The target is a CBS domain-containing protein from Actinomycetota.

Target sequence: MSQVRDAMVPEPGTLDASASAQEAGERLSDPAVRAVLVCDDDGKLVGVVTRKTLVQKIVASGRDPRSTVLRDIAEPPLFTLDASIDLDDAFRALEDQDLERVPVVEDGRLVGILSRTVLQRRLAEDEPPLQQQV

Starting nanobody, numbered sequentially along the chain: QWQLVESGGGLVQAGGSLRLSCTASGFTVLVYQEGWYRQTAGNEREWVAFIINGRLNLYADSVKGRFTISRDNAKNTVYLQMNSLKPEDTAVYYCATNVYEDGVLNKYWGQGTPVTVSS

Co-folded model of the target and the binder:
């Protein structure tokens, strides 16, 4: 039985909690980037920053994005999954929550990202693995 | 600080039922996942049942249809109703909770409560 850790992206893109809101904004200016995950120096998940976060916590609040650190504005993620959960249960959870991507955690540390598209592809692998199609 | 107290374990005959309780104290804020693991002698701790974001209940295949997880928000308590118990359900059962506390995600564990299912 495959686990979430077997299908997650092992090295997710993150910003450090001491990074600036401007750095998050630069990442989020790319339409393909919907959220930036924020971690501390121990790899613990601090939270997430979205365009909504920047509008509410920086623009509407009148804060300087160059000097506001992400620790001060990051929001709790809407949903997380433990890396040890079975893949089919994870698929059900993503579908029920209508989430395309979710942080994967282990003892509070961010260890990866699970994508609904990737997970759907992995669950369809009752046949030989799709990796041979690259 | 955040503490988890488990209760409800014990000895039961195969086919019987038990209800485990896990009460949280030392409130902070946001609970992402709460649920149960179990550990048999000589084996790794394995997950049993979770409540995800207070609304999605997940079960390991070995317990589906027999175990039910639920929450009483007023008591800040999570329950594991274990029906149709089998000898292979014998284990130490641990409550665990993922919480957002002090700006980071943390995981807390209970002390464990032994369950023995006799044939």
């Amino acid at each position: 039985m495959s686990q979430v850790r077997d299908a997650m992206v092992p090295e997710p893109g993150t910003l450090d909690a001491s990074a600036s809101a401007q750095e998050a904004g630069e990442r989020l200016s790319d339409p393909a980037v919907r959220a930036v995950l924020v971690c501390d120096d121990d790899g613990k998940l601090v939270g997430v920053v979205t365009r909504k976060t920047l509008v509410q916590k920086i623009v509407a609040s009148g804060r300087d994005p160059r000097s506001t650190v992400l620790r001060d504005i990051a929001e709790p993620p809407l949903f997380t999954l433990d890396a040890s959960i079975d893949l089919d249960d994870a698929f059900r959870a993503l579908e029920d929550q209508d989430l395309e991507r979710v942080p994967v955690v282990e003892d509070g540390r961010l260890v990866g990202i699970l994508s609904r598209t990737v997970l759907q592809r992995r669950l369809a692998e009752d046949e030989p693995p799709l990796q041979q199609q690259v | 600080q955040w503490q988890l107290v488990e209760s409800g374990g014990g000895l039961v005959q195969a086919g019987g039922s038990l209800r485990l309780s896990c009460t949280a104290s030392g409130f902070t804020v946001l609970v992402y996942q709460e649920g149960w693991y179990r550990q048999t002698a000589g084996n790794e701790r394995e997950w049993v049942a979770f409540i995800i974001n207070g609304r999605l209940n997940l079960y390991a295949d070995s317990v589906k249809g027999r175990f039910t997880i639920s929450r009483d928000n007023a008591k800040n308590t999570v329950y594991l109703q274990m029906n149709s118990l089998k000898p292979e359900d014998t284990a130490v059962y641990y409550c665990a909770t993922n919480v957002y506390e002090d700006g980071v995600l943390n995981k807390y564990w209970g002390q464990g409560t032994p369950v023995t299912v006799s044939s």

All structures and binding outcomes here are computed, not measured.

## Design 1: Q33Y

Gln33, in the binder's CDR1, hydrogen-bonds to target Asp82. The model says Q33Y greatly weakens the interface relative to the parent, the best design so far. No reliable binding mode emerges, perhaps because the rigid ring cannot fit where glutamine reaches the carboxylate.

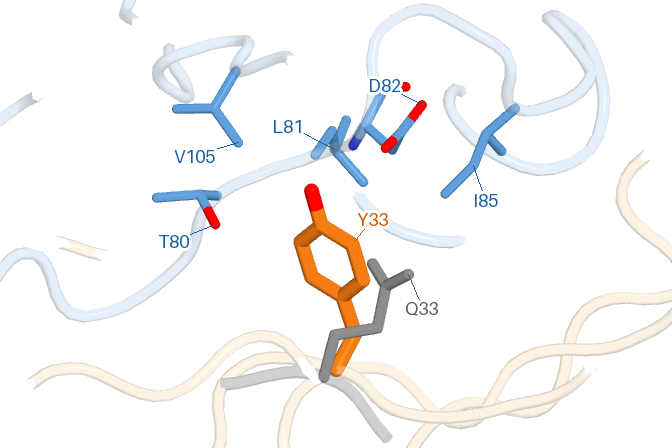
Q33Y, with the old side chain gray, the new one orange, and target residues including Thr80, Asp82 and Ile85 blue. Only one of the repeated predictions is pictured each time, with dashes for its possible hydrogen bonds; the description keeps to bonds found in a majority of the models.

## Design 2: N98H

Asn98, in CDR3, also hydrogen-bonds to target Asp82. What N98H does is sharply reduce predicted binding. The nanobody cannot be placed with confidence; the larger imidazole probably fails to reproduce the amide's bonding geometry.

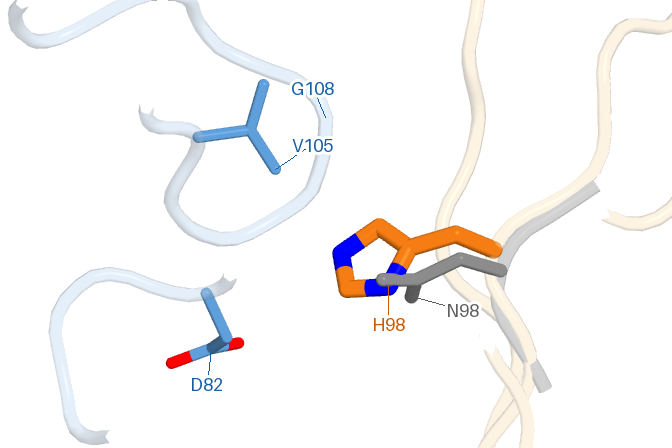
N98H with target Asp82, Val105 and Gly108.

## Design 3: Y32H

Tyr32 of CDR1 rests against target Pro77 and Thr80 and hydrogen-bonds to the Pro77 backbone. When binding is computed for Y32H, the result is near parity with the parent, which is retained. Histidine contacts target Phe79 and hydrogen-bonds to Thr80, while binder Tyr100 loses its bond to target Val46. Gains and losses appear to cancel.

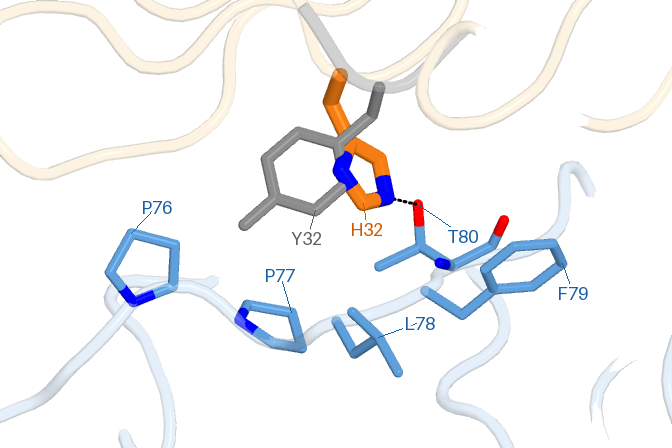
Y32H beside target Pro77, Phe79 and Thr80.

## Design 4: Y100I

Tyr100 of CDR3 lies against target Val46 and Pro76 and hydrogen-bonds to the Val46 backbone. In silico, Y100I should lower affinity. The binder adopts a different pose, with Ile100 on target Pro10, suggesting that the tyrosine helps anchor the original orientation.

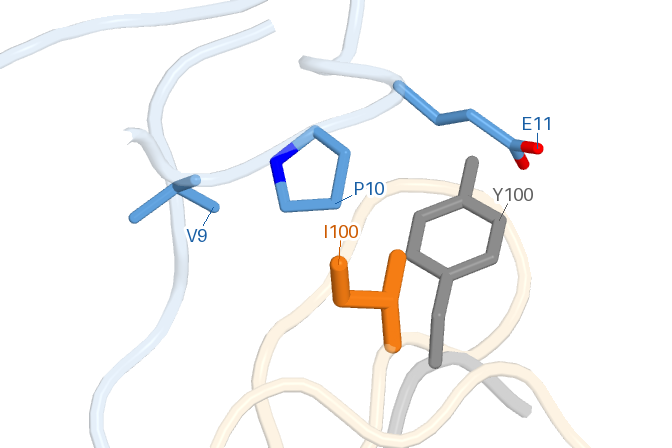
Y100I near target Val9, Pro10 and Glu11, with the old binder superposed on the new pose.

## Design 5: L56Q

Leu56 of CDR2 contacts Ala93 and Asp96 on a target helix. Predicted affinity for L56Q falls steeply. No dependable complex is obtained, and a polar amide is probably a poor partner for the alanine's methyl group.

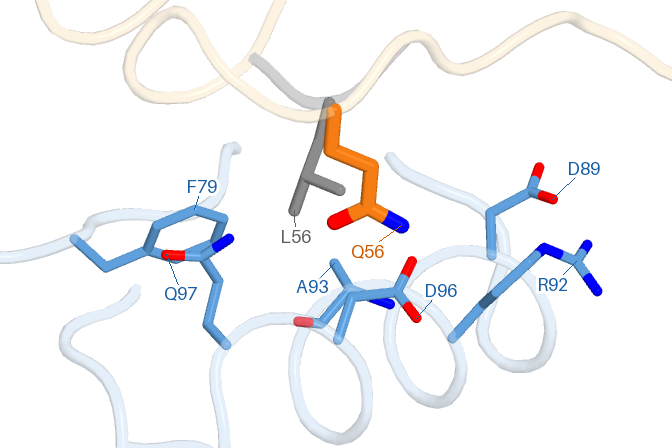
L56Q overlaid on the parent's pose, near target Ala93 and Asp96.

## Design 6: L58R

Leu58, also in CDR2, sits against target Asp89. According to the model, L58R severely weakens the interface. Although arginine could in principle pair with the aspartate, the pose becomes uncertain, so compact nonpolar packing may matter more here than charge.

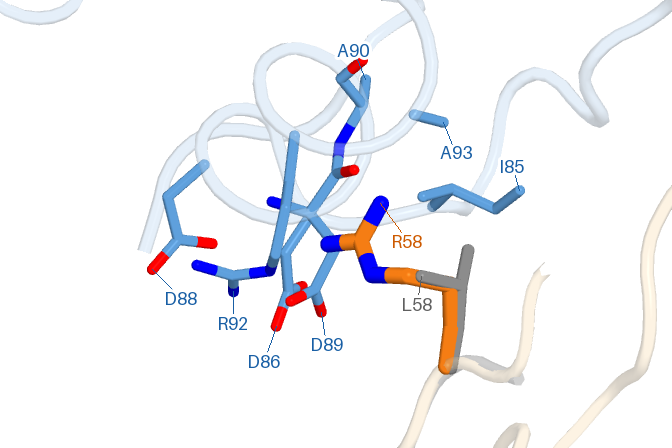
L58R overlaid on the parent's pose, near target Ile85, Asp89 and Arg92.

## Design 7: L105Y

Leu105 of CDR3 makes a backbone-to-backbone hydrogen bond with target Leu45 and touches target Val105 and Gly108. The predicted effect of L105Y is a large drop in binding. No trustworthy pose results, possibly because the bulkier ring pushes the paired backbones apart.

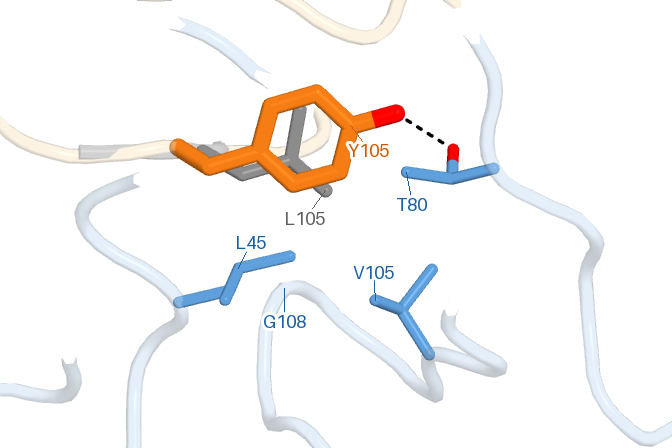
L105Y with target Leu45, Val105 and Gly108.

## Design 8: Y100R

Y100R replaces the binder ring that covers target Val46 and Pro76 with a charged side chain. Computed binding shows a heavy loss relative to the parent. The binding mode is unresolved; the guanidinium group is probably costly to bury on this nonpolar patch.

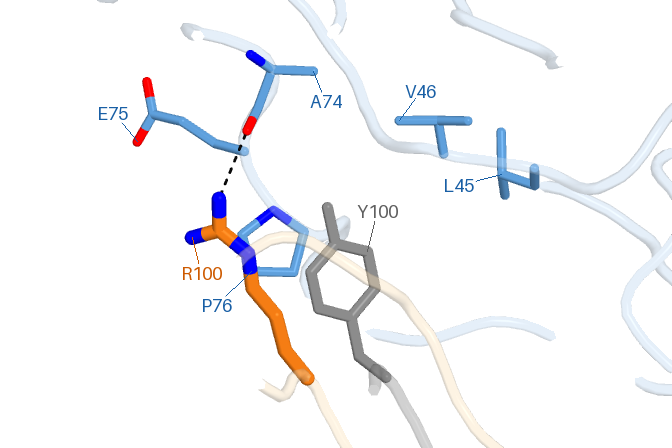
Y100R with target Val46, Glu75 and Pro76.

## Design 9: Y100K

Y100K puts a flexible amine in place of the same tyrosine, over target Val46 and Pro76. In silico, it should lower affinity substantially. Again no convincing pose appears, consistent with a preference for tyrosine's flat ring and hydroxyl.

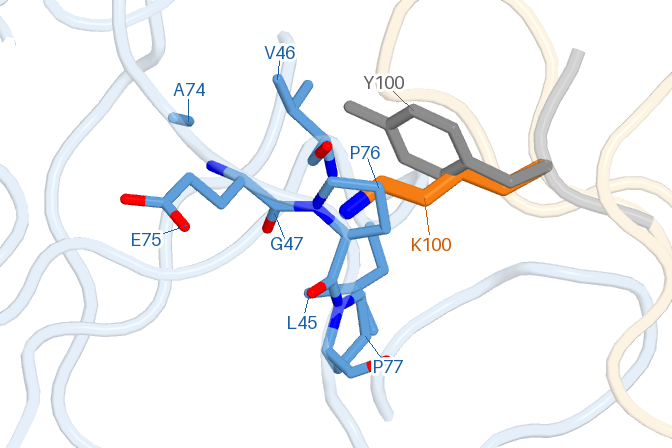
Y100K overlaid on the parent's pose, near target Val46 and Pro76.

## Design 10: K107T

Lys107 of CDR3 forms a salt bridge with target Asp82 and contacts target Asp107. Predicted affinity for K107T stays about the same, and the parent is kept. Threonine retains the Asp107 contact and hydrogen-bonds to the backbone of target Gly108, while binder Asn106 loses its bond to target Lys44. The salt bridge seems replaceable.

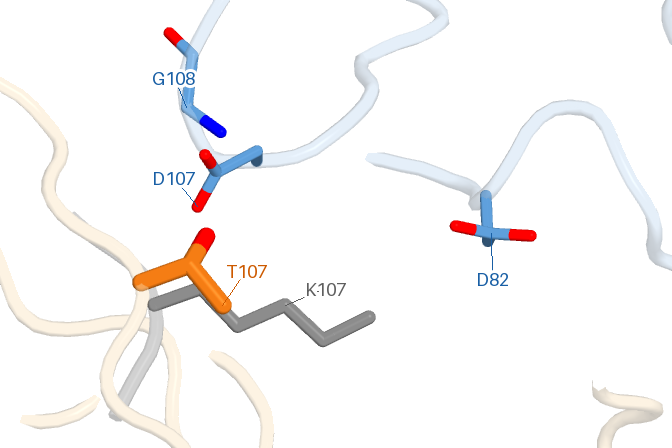
K107T with target Asp82, Asp107 and Gly108.

## Design 11: Q33N

Q33N keeps the binder amide that bonds to target Asp82 but shortens its side chain by one methylene. The model indicates a much weaker interface, with no well-defined pose. Taken with Q33Y, this suggests that both reach and shape matter.

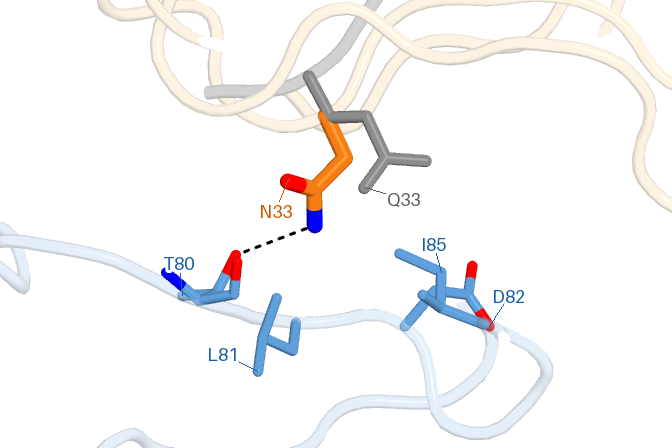
Q33N with target Thr80, Asp82 and Ile85.

## Design 12: L58K

L58K introduces a positive charge where the binder's leucine meets target Asp89. What it does, in the prediction, is cut binding drastically. As with arginine, docking is uncertain, reinforcing the inference that long cationic side chains cannot replace leucine's packing.

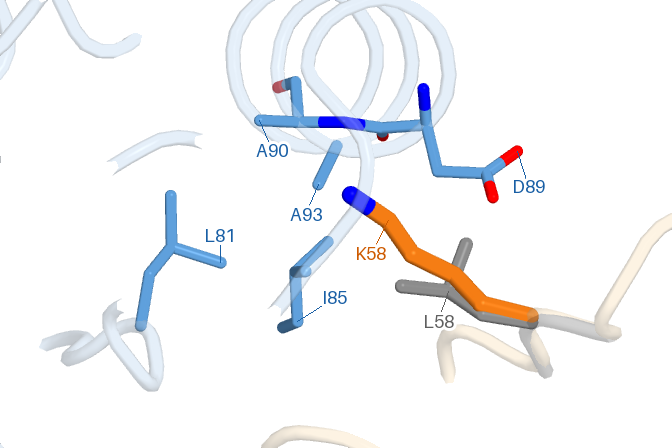
L58K overlaid on the parent's pose, near target Ile85, Asp89 and Ala93.

## Design 13: K107H

K107H substitutes a ring for the binder lysine that pairs with target Asp82 and touches target Asp107. When binding is computed, the result is a large gain, and this design becomes the parent. His107 lies against target Asp107 and Gly108; the salt bridge disappears, as does the contact of binder Leu105 with Gly108. The imidazole may fit this loop better than lysine or threonine, though the contacts alone do not explain so large a gain.

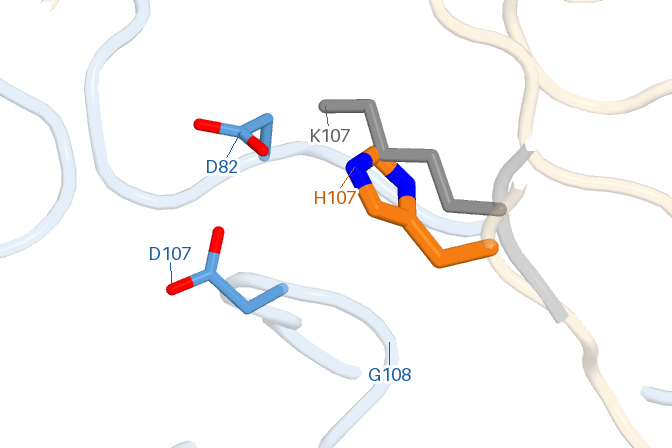
K107H with target Asp82, Asp107 and Gly108.

## Design 14: Y32H

In the new parent, binder Tyr32 touches target Pro77, Phe79 and Thr80 and still bonds to the Pro77 backbone. In silico, Y32H should lower affinity. Histidine keeps the Pro77 interactions and hydrogen-bonds to Thr80, but no longer packs against Phe79 or Thr80. That lost packing may explain why a previously neutral mutation is costly in this background.

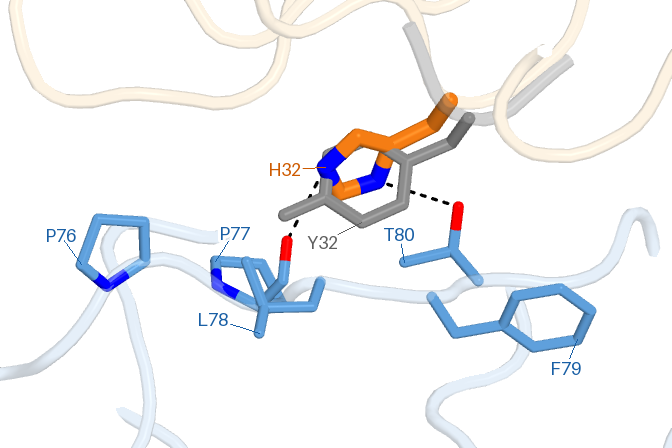
Y32H with target Pro77, Phe79 and Thr80.

## Design 15: Y100W

Binder Tyr100 now contacts target Val46, Pro76 and Pro77, and bonds to the Val46 backbone. Predicted affinity for Y100W drops sharply. Tryptophan keeps the packing and adds target Gly47, but the hydrogen bond is lost and binder Leu30 leaves Pro76. Extra aromatic surface apparently cannot make up for these losses.

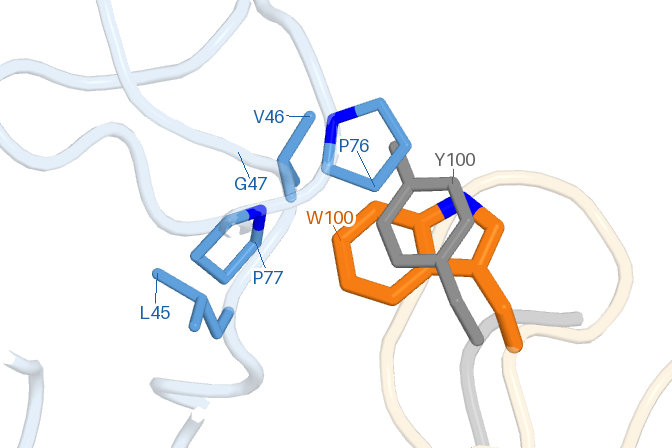
Y100W with target Val46, Gly47, Pro76 and Pro77.

## Design 16: R55A

Arg55 of CDR2 forms a salt bridge with target Asp96 in the parent. The model says R55A strengthens the interface, and the mutation is carried forward alongside K107H. Ala55 makes no persistent target contact, so direct interactions do not explain the gain. Immobilizing and desolvating arginine may cost more than its salt bridge returns.

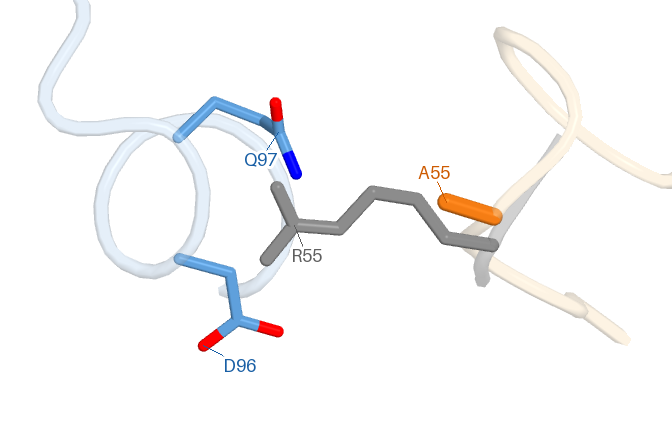
R55A with target Asp96 and Gln97.

## Design 17: H107Q

Binder His107 rests on target Asp107 and Gly108. The expected effect of H107Q is greatly reduced binding. Glutamine only grazes these residues and target Asp82. Elsewhere, binder Tyr32 trades target Phe79 for Pro76, and binder Val104 leaves target Val46, suggesting that the histidine helps seat the wider interface.

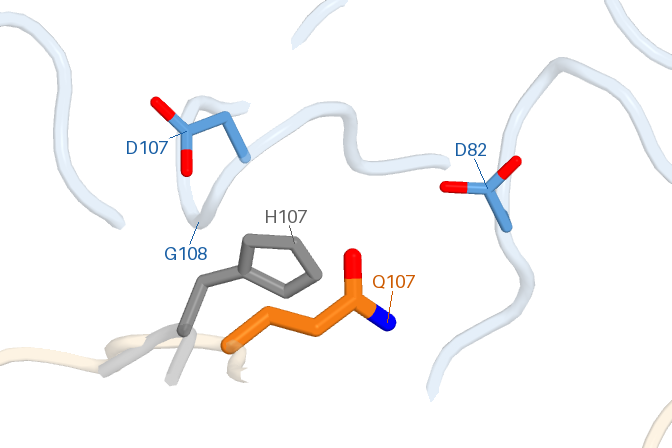
H107Q with target Asp82, Asp107 and Gly108.

## Design 18: Y32S

Y32S removes the binder ring spanning target Pro77, Phe79 and Thr80. Computed binding shows a loss relative to the parent. Serine makes only a hydrogen bond to Thr80, and binder Tyr100 and Val104 both lose target Val46, with Val104 meeting target Asp40 instead. The ring probably helps support CDR3 as well as making contacts of its own.

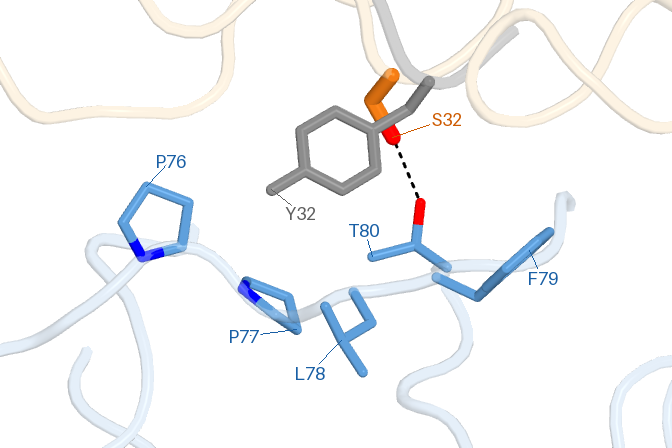
Y32S with target Pro77, Phe79 and Thr80.

## What the target wants from a binder

The best design overall carries R55A and K107H and is predicted to bind far better than the starting nanobody, with a confidently modelled interface.

Final sequence: QWQLVESGGGLVQAGGSLRLSCTASGFTVLVYQEGWYRQTAGNEREWVAFIINGALNLYADSVKGRFTISRDNAKNTVYLQMNSLKPEDTAVYYCATNVYEDGVLNHYWGQGTPVTVSS

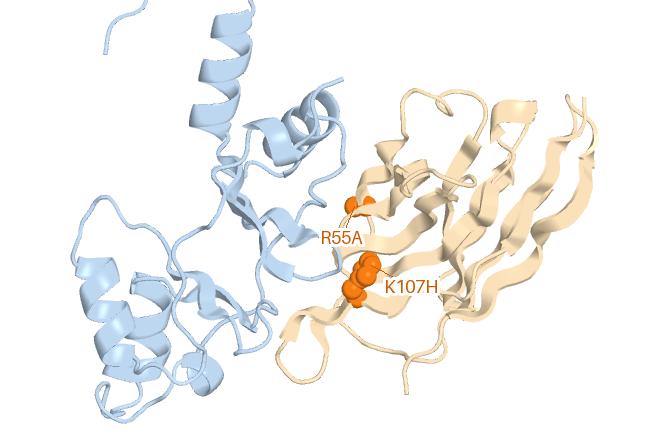
The final complex, with the target pale blue, the binder pale orange, and the side chains from R55A and K107H as orange spheres.

In CDR3, the predictions favor tyrosine at 100, which combines packing with a bond to the backbone of target Val46; leucine at 105, where the two backbones pair; and histidine at 107, against target Asp107 and Gly108. In CDR1, they favor Tyr32 across target Pro77, Phe79 and Thr80. In CDR2, leucines at 56 and 58 suit the target helix bearing Asp89 and Ala93, and alanine is preferred to arginine at 55. Binder Gln33 and Asn98 are also best retained, although their initial bonds to target Asp82 are not among the final contacts.

The predictions disfavor positive charge at binder positions 58 and 100, a polar amide at 56, and added bulk at 33, 98, 100 and 105. Although the site is rich in aspartates, both improvements remove a salt bridge, while the one between binder Lys64 and target Asp89 remains. Close fit and well-placed hydrogen bonds appear to count for more here than charge pairing alone.